# Fitting a minibinder to a DUF4286 family protein

The target is a DUF4286 family protein from a Chloroflexota bacterium, or possibly one domain of it: MAKYVFVVLSNSVSDDVDDEFNEWYSGIHVPDFLQFDSVLSARRFTRAEHQFLPSDDALGRRYLAIYEVETDDPAALFEDVHAARVDGRIRPTETIQRDPPPITMLFELTEGPVS

The starting design is a helical minibinder of 86 residues: QEISAASRSAAFRLFRSIIAYYNRNKSRGKSGLTVDALISELNIDIDDISDDEVDYLEKMVDSESDYLSDEARELFRAFIRRVRRR

Backbone model:
């Protein structure tokens, strides 16, 4: 089986709903996604104030979720994830910003861990 | 479960193809985002799209709305209308 991280960068729609967004993400969305056997773990992060270089925030997203994924067939996993979203087995929120939408990307493990 | 796995998989592939079209054209501006151009560029035969497939595509657009801009959603809706009018 190949190992991946699935990365999701997102915002809440406004500061007013930020607490509701984070409660939904951690308490509902993450557990719903963890129900897939291929999804092994999740970590959530908030964009830190101090960055390596002072530059424009090109990504424009404040929140990061990293899921560890292990599968022989990531296309099949994502088809099942989409079906679960259609079926309501992954529960939605009205608090997530859609314009601009979340950024998602799947990265395959090349090396690691190194210490 | 009233839809076949094959129809769901076909809808999934169509969803991904239209997203790829949208992303390519977004990087070049907005003037090329018509259903006619979409069908032509992707070489889609709309007569081959089943009713189950287009119905499932619509459900996917609704369920994935969190990941779709207003413009992307409108492109999907226009495409669905075109297929249903064939």
């Amino acid at each position: 089986m190949a190992k991946y991280v699935f990365v999701v960068l997102s915002n809440s729609v406004s500061d007013d709903v930020d607490d509701e967004f984070n409660e939904w993400y951690s308490g509902i969305h993450v557990p719903d996604f963890l129900q897939f056997d291929s999804v092994l773990s999740a970590r959530r992060f908030t964009r830190a104030e101090h960055q390596f270089l002072p530059s424009d925030d090109a990504l424009g997203r404040r929140y990061l979720a990293i899921y560890e994924v292990e599968t022989d067939d990531p296309a099949a996993l994502f088809e099942d994830v989409h079906a679960a979203r259609v079926d309501g087995r992954i529960r939605p929120t009205e608090t997530i910003q859609r314009d601009p939408p979340p950024i998602t990307m799947l990265f395959e493990l090349t090396e690691g861990p190194v210490s | 479960q009233e839809i076949s796995a094959a129809s769901r998989s076909a809808a999934f592939r169509l969803f991904r193809s239209i997203i790829a079209y949208y992303n390519r054209n977004k990087s070049r501006g907005k003037s090329g985002l018509t259903v006619d151009a979409l069908i032509s560029e992707l070489n889609i035969d709309i007569d081959d799209i089943s009713d189950d497939e287009v119905d499932y595509l619509e459900k996917m657009v609704d369920s994935e709305s969190d990941y779709l801009s207003d413009e992307a959603r409108e492109l999907f809706r226009a495409f669905i209308r075109r297929v249903r009018r064939r």

The site has two parts. A helical stretch of the target presents F78, E79, H82, R85 and V86, a mix of greasy and polar side chains. Beside it runs a loop carrying I96, R98, D99, P101 and P102, which leads to T104 on a strand.

The binder's helix 1 meets one end of the helical stretch through S9 and F12. Helix 3, from Y56 to Y67, covers the other end and reaches toward the loop, while helix 4 sits at the loop's edge.

All the structures and binding effects described here come from computation, and none has been measured. Each mutant carries one or more swaps and is compared with the parent sequence, meaning the best design up to that point.

## Around the target's E79, H82 and R85

With E64R, the binder is predicted to hold the target far less avidly. In the parent sequence, E64 on helix 3 lies against the target's H82 and R85, hydrogen bonding to the first and forming a salt bridge with the second. The mutant has no reliable bound position, so its contacts can't be read, but placing a positive charge beside R85 probably turns attraction into repulsion. The swap is dropped.

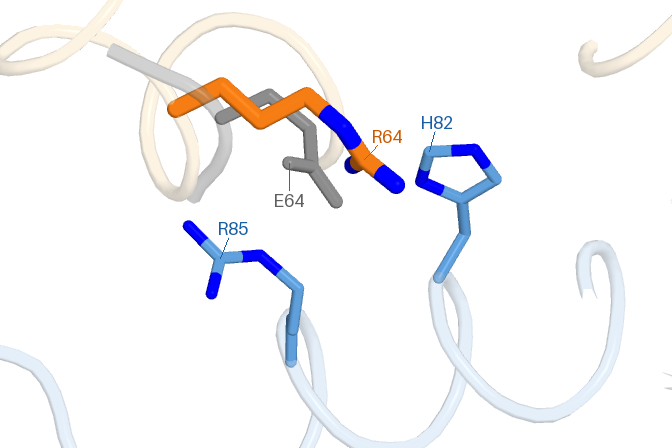
E64R laid onto the parent's pose, with the old side chain in gray, the new one in orange and the target's H82 and R85 in blue. These views use one predicted model apiece and draw its polar contacts as dashes; the discussion ignores those that don't recur across predictions.

Engineered into the parent sequence, R8S loosens predicted binding. The binder's R8, on helix 1, only grazes the target's E79, and serine makes no lasting contact. A hydrogen bond appears elsewhere, from binder S65 to target R98, without making up the difference. Arginine may help through a loose attraction to the acidic E79, and it stays.

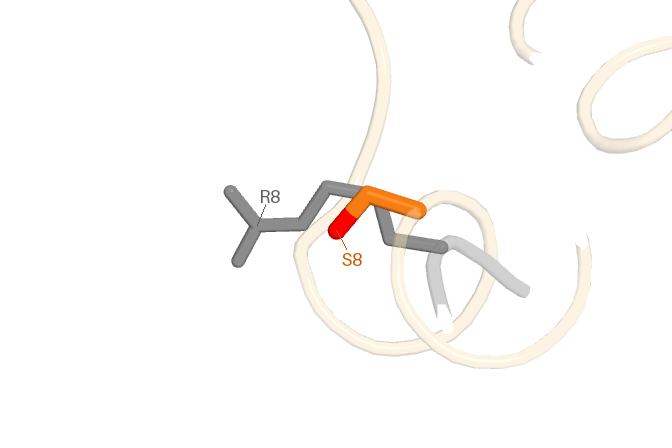
R8S, with no target residue near enough to be drawn.

The S9H, D55E and E64D mutant outperforms the parent sequence in modelled binding. On helix 1, histidine keeps serine's hydrogen bond to the target's E79 and also rests against that residue. Binder position 55 has no stable contact in either form. D64 preserves the hydrogen bond to target H82 and the salt bridge to R85, though it gives up the longer glutamate's packing.

The extra surface against E79 is a plausible source of the gain, but the swaps arrive together and none can claim it alone. All three are carried into the new parent sequence.

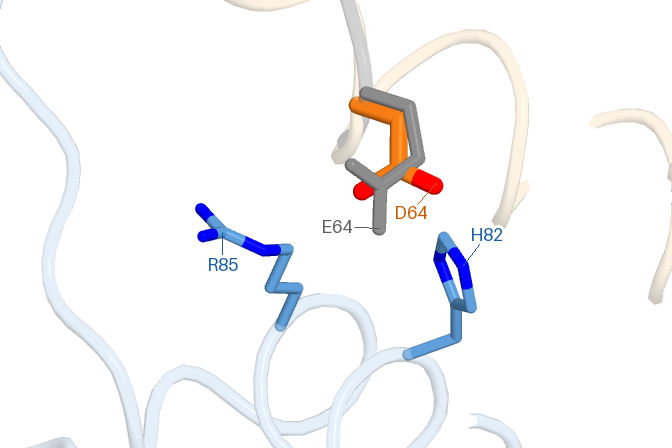
E64D beside the target's H82 and R85.

With S63A applied, binding is expected to stay about the same. Serine and alanine both nestle against the target's R85 and V86, which suggests that a small side chain can serve at this helix 3 position without a hydroxyl. With nothing gained, the parent sequence keeps S63.

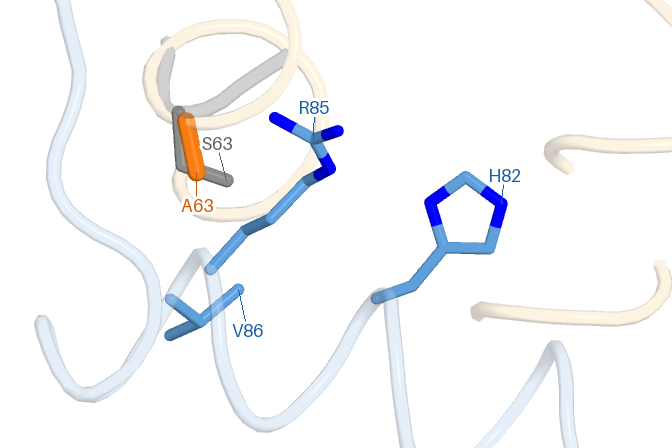
S63A with the target's H82, R85 and V86.

## Helix 3 and the margins of the interface

The model estimates that Y56M, S65L and D70E together diminish binding. Methionine leans on the target's V86 as tyrosine does, and leucine, like serine, only brushes target R98. On helix 4, E70 loses the close approach that D70 makes to the similarly charged target D99, while binder D66 gains contact with R98. These changes look harmless or helpful, so the contacts don't explain the loss. None of the swaps is kept.

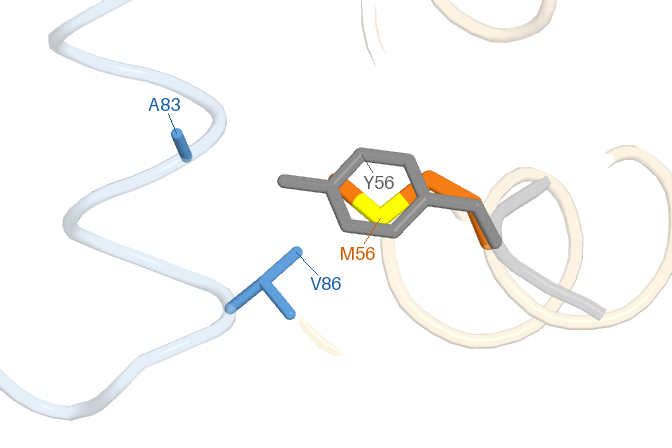
Y56M near the target's A83 and V86.

Next to the parent sequence, the G32A mutant is predicted to bind about equally well. Position 32 lies in a binder loop, where neither residue has a steady hold on the target. The added methyl group appears to be tolerated, but glycine remains.

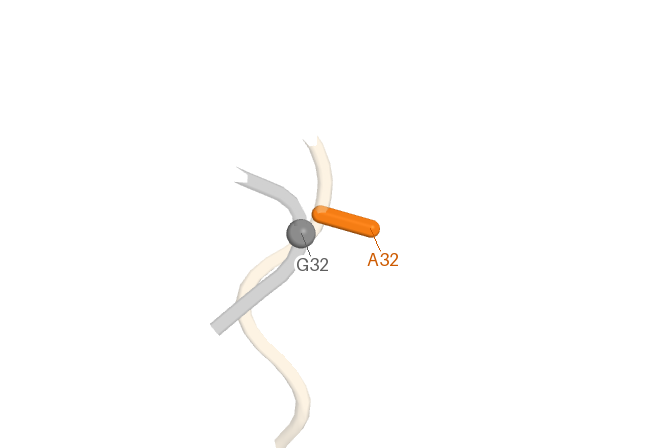
G32A, with no target residue within drawing range.

With M60N, D66M and Y67I, the binder is expected to grip the target far less avidly. In the parent sequence, M60 covers the target's H82 and V86, and D66 touches I96. Binder Y67 hydrogen bonds to target R85 while lying across R85, P102 and T104.

The mutant cannot be placed on the target with confidence and is discarded. Putting a short, polar asparagine where methionine packs could be costly, but with so much of helix 3 altered, the blame can't be assigned.

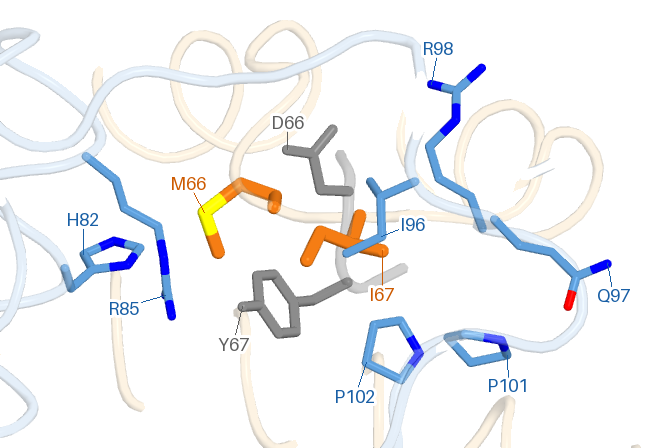
Y67I and D66M among target residues including R85, I96, R98 and P102.

Introduced alone, Y67D roughly preserves computed binding. Tyrosine's hydrogen bond and its packing against the target's R85, P102 and T104 give way to a salt bridge with R85. The charge pair seems to compensate for the missing ring, so quite different chemistries can work here. The trade brings no clear advantage, and Y67 stays.

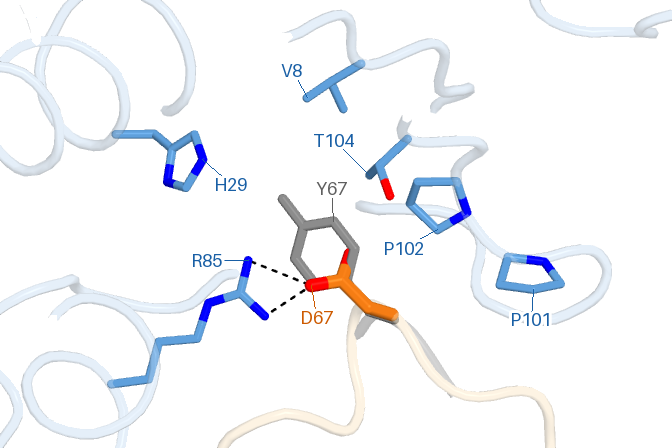
Y67D with nearby target residues, including R85, P101, P102 and T104.

The S17G mutant's predicted binding parallels that of the parent sequence. Neither residue at this helix 1 position engages the target consistently. Glycine can destabilize a helix, but no such cost is evident here. The swap is not adopted.

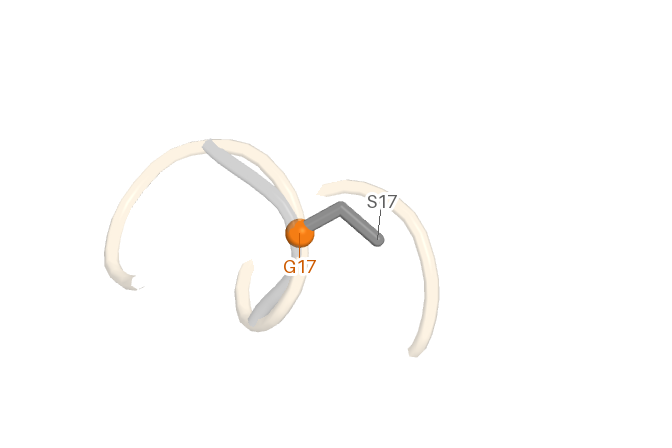
S17G, with no target residue close enough to show.

## The target helix from F78 to V86

With R8N, F12L and K59R applied, modelled binding is reduced. The binder's F12 spans the target's F78, E79 and H82, whereas leucine misses F78. N8 loses arginine's light touch on E79, and binder H9 no longer packs there either. R59 meets target V86 much as lysine does. A weaker hold by helix 1 is the likely explanation, though the swaps aren't separated, and all are left behind.

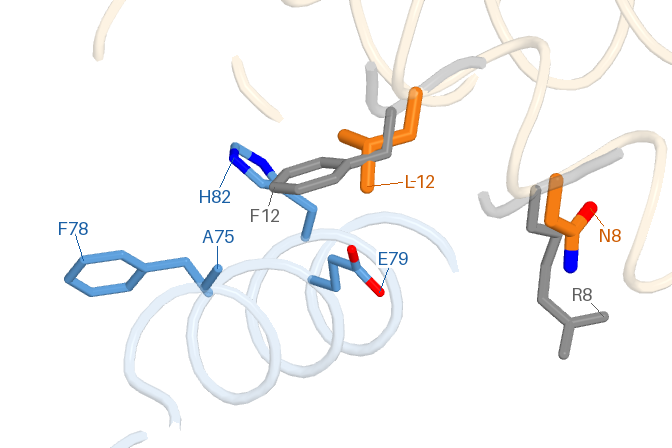
F12L and R8N opposite the target's A75, F78, E79 and H82.

The model estimates that Y56L, M60I and D70Q sharply diminish binding. Leucine loses tyrosine's contact with the target's V86. Isoleucine only skims V86, where methionine covers both it and H82, and binder F12 comes away from target F78 as well. Q70 exchanges a like-charge encounter with target D99 for a backbone hydrogen bond, but that apparently cannot offset so much lost packing. The parent sequence stands.

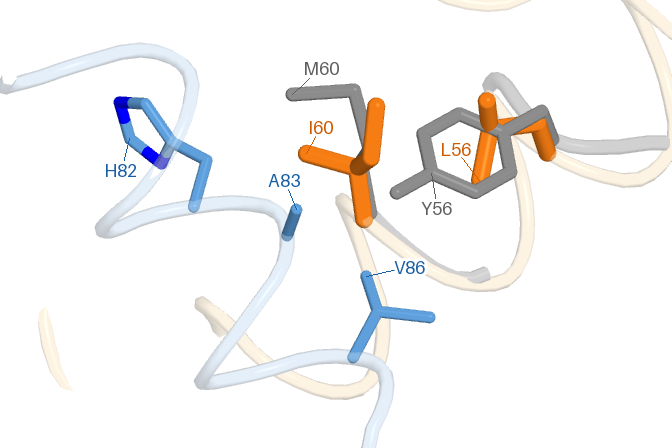
M60I and Y56L facing the target's H82, A83 and V86.

Next to the parent sequence, the H9Y, Y56G and S63L mutant is predicted to bind far worse. The original residues all touch the target: H9 at E79, Y56 at V86, and S63 at R85 and V86. No dependable complex emerges for the mutant, which is set aside. Glycine removes a packing side chain and may loosen helix 3, while leucine may crowd the space serine occupies, but either explanation is an inference.

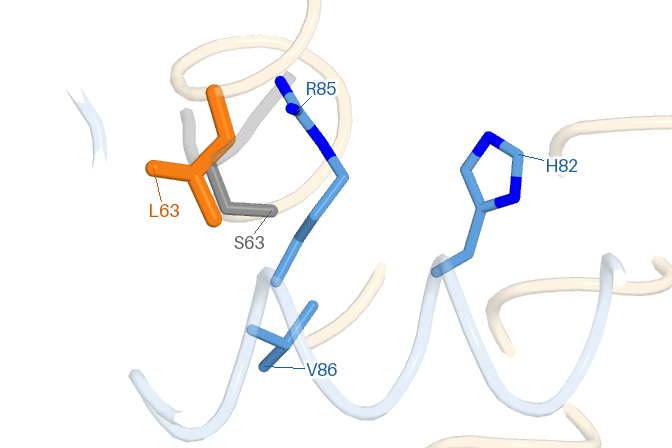
S63L next to the target's H82, R85 and V86.

With Y56N alone, the binder is expected to bind far less avidly. Tyrosine rests on the target's V86, whereas asparagine makes no sustained contact. This isolates position 56 as important, probably because a broad ring can cover valine's hydrophobic surface and a short amide cannot. Y56 is retained.

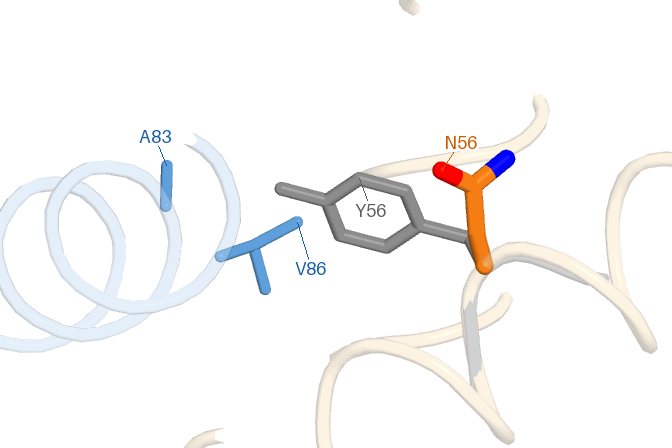
Y56N near the target's A83 and V86.

Built into the parent sequence, S63Q loosens predicted binding. Glutamine contacts the target's R85 and V86 just as serine does, so the contacts alone don't account for the drop. Since alanine is tolerated and leucine appears in a much poorer mutant, limited room is a reasonable guess. Serine stays.

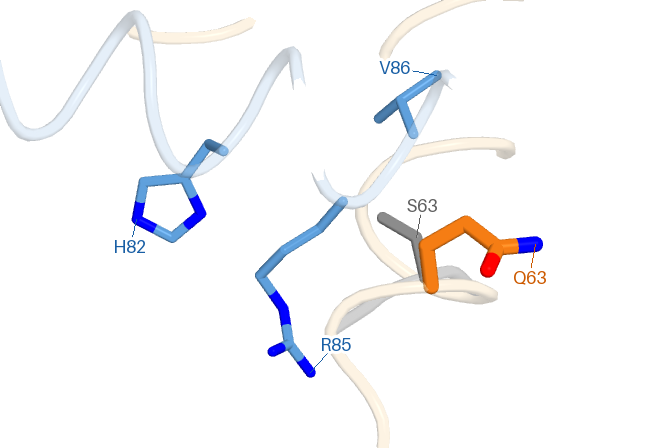
S63Q alongside the target's H82, R85 and V86.

The F12V mutant underperforms the parent sequence in computed binding. Valine reaches only the target's E79, giving up F78 and H82, and binder H9 again stops packing against E79. This echoes the mutant containing F12L, now with a single swap responsible. Phenylalanine, which is kept, seems to have the reach to bridge this surface and may also help seat H9.

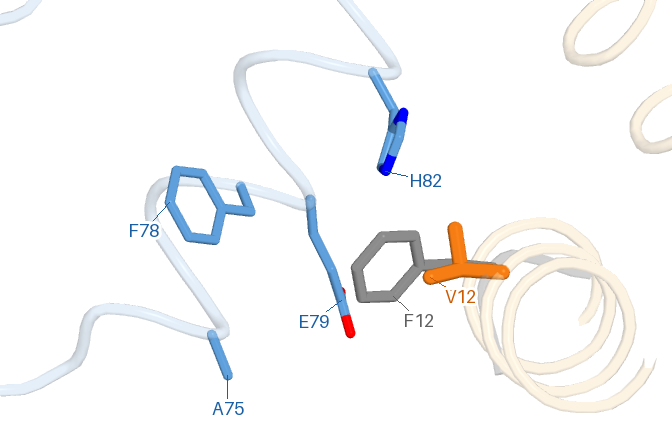
F12V across from the target's A75, F78, E79 and H82.

## The end of helix 3 and the target loop

With F12Q, Y67W and L68R applied, predicted binding is greatly reduced. The swaps replace F12's ring on the target helix, enlarge the ring lying on target R85, P102 and T104, and add charge to a binder loop where L68 lightly touches target R98 and P101. The mutant's placement is too uncertain to show new contacts. Lost packing and repulsion from R98 are both candidate causes, and nothing is carried forward.

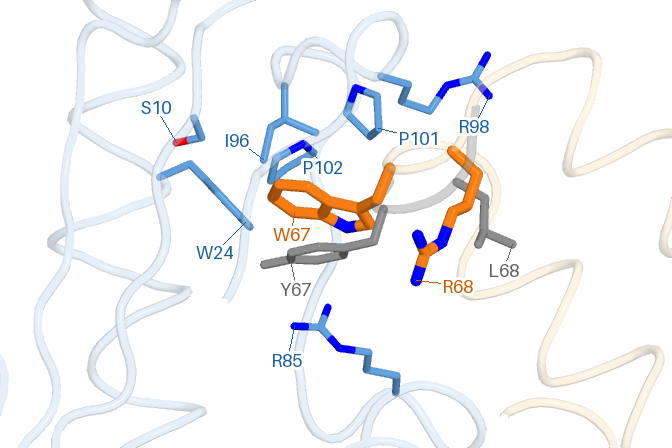
Y67W and L68R laid onto the parent's pose, with target residues including R85, R98, P101 and P102.

The model estimates that M60H, S65Q and R73E strongly diminish binding. Histidine still meets the target's H82 and V86, and Q65 turns a glancing contact with target R98 into a backbone hydrogen bond. On helix 4, E73 forms a salt bridge with R98, where R73 brings like charges together.

These contacts look favorable and leave the result unexplained. Perhaps a rigid, polar histidine fits poorly where flexible methionine sits, but that swap isn't tested alone. The parent sequence is unchanged.

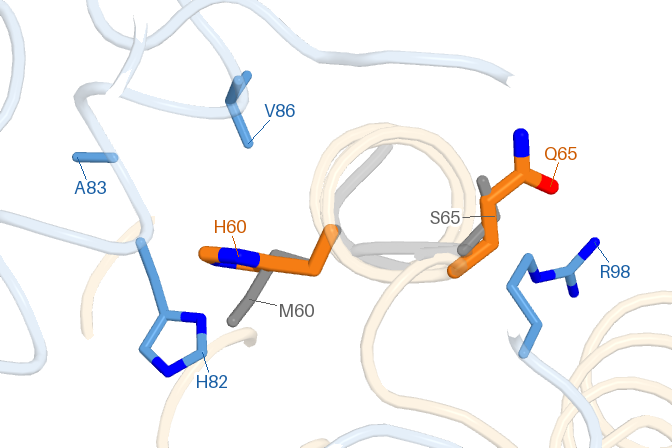
M60H and S65Q with the target's H82, A83, V86 and R98.

Compared with the parent sequence, the D64Y, Y67I and L68D mutant binds far worse in the model. It gives up the carboxylate that engages the target's H82 and R85, the ring lying on R85, P102 and T104, and the leucine near R98 and P101. No trustworthy bound arrangement is found, and the mutant is dropped. The result agrees with E64R in suggesting that position 64 needs an acid, although the other swaps may contribute.

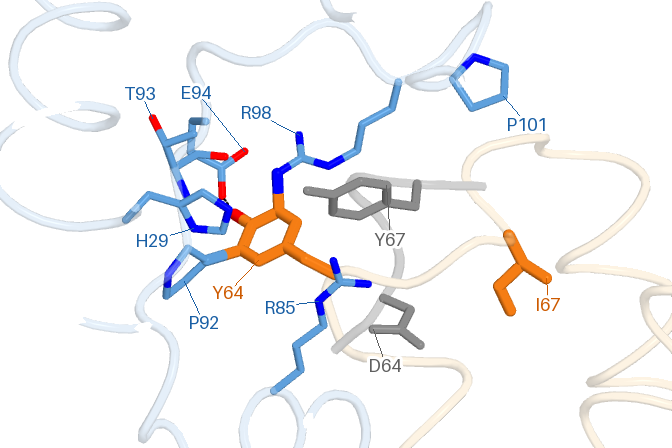
D64Y and Y67I with target residues including H29, R85, R98 and P101.

With S65D, the binder is predicted to bind the target more avidly. Serine hardly reaches the target's R98, but aspartate forms a salt bridge with it, and the binder's neighboring D66 now packs against R98 too. Unlike the leucine and glutamine tried here in combinations, aspartate complements the arginine's charge, which probably helps fasten helix 3 to the loop. This swap is kept.

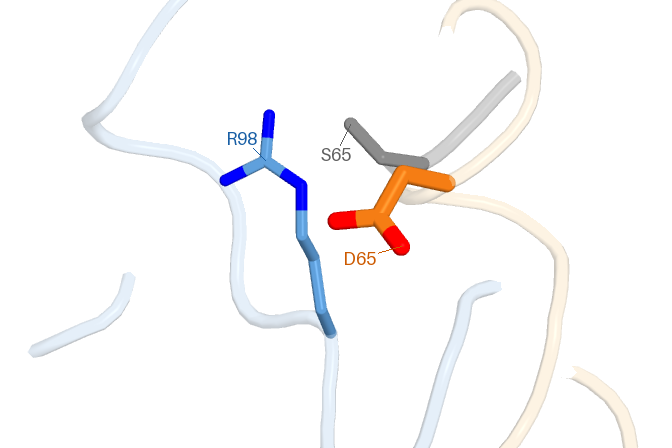
S65D beside the target's R98.

## The interface as a whole

The best design carries S9H, D55E, E64D and S65D, and is predicted to bind far better than the starting design, with a confidently modelled interface.

Its sequence is: QEISAASRHAAFRLFRSIIAYYNRNKSRGKSGLTVDALISELNIDIDDISDDEVEYLEKMVDSDDDYLSDEARELFRAFIRRVRRR

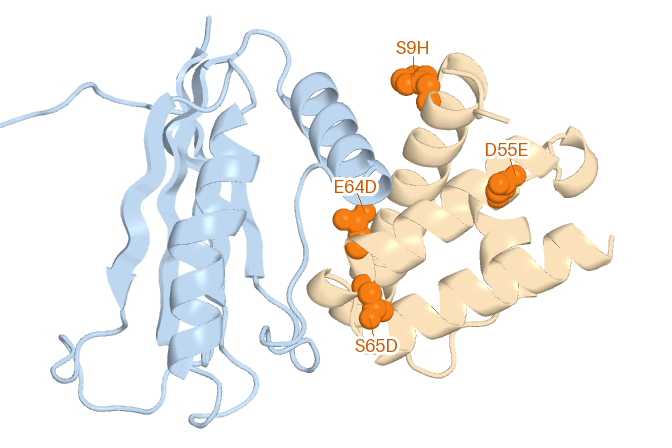
The final complex, with the target in pale blue, the binder in pale orange and side chains that differ from the start as orange spheres.

Along the target helix, the predictions favor large side chains with hydrophobic surface. Single swaps support phenylalanine at binder position 12, across F78, E79 and H82, and tyrosine at 56, on V86. Methionine at 60 against target H82 and histidine at 9 against target E79 also appear useful, though that evidence comes only from combined swaps. Arginine at binder position 8 is preferred to serine despite its faint contact.

Toward the end of helix 3, they favor acids facing the target's arginines: one at 64 for R85 and the nearby H82, and aspartate at 65 for R98. Binder D66 contacts both arginines in the final model. Position 63 does best with serine or alanine, while 67 accepts tyrosine or aspartate.

The changes to avoid, by these predictions, are shrinking the rings at binder positions 12 and 56, adding bulk at 63 and reversing the charge at 64. New polar contacts with the target loop look most promising when the packing on the target helix is left intact.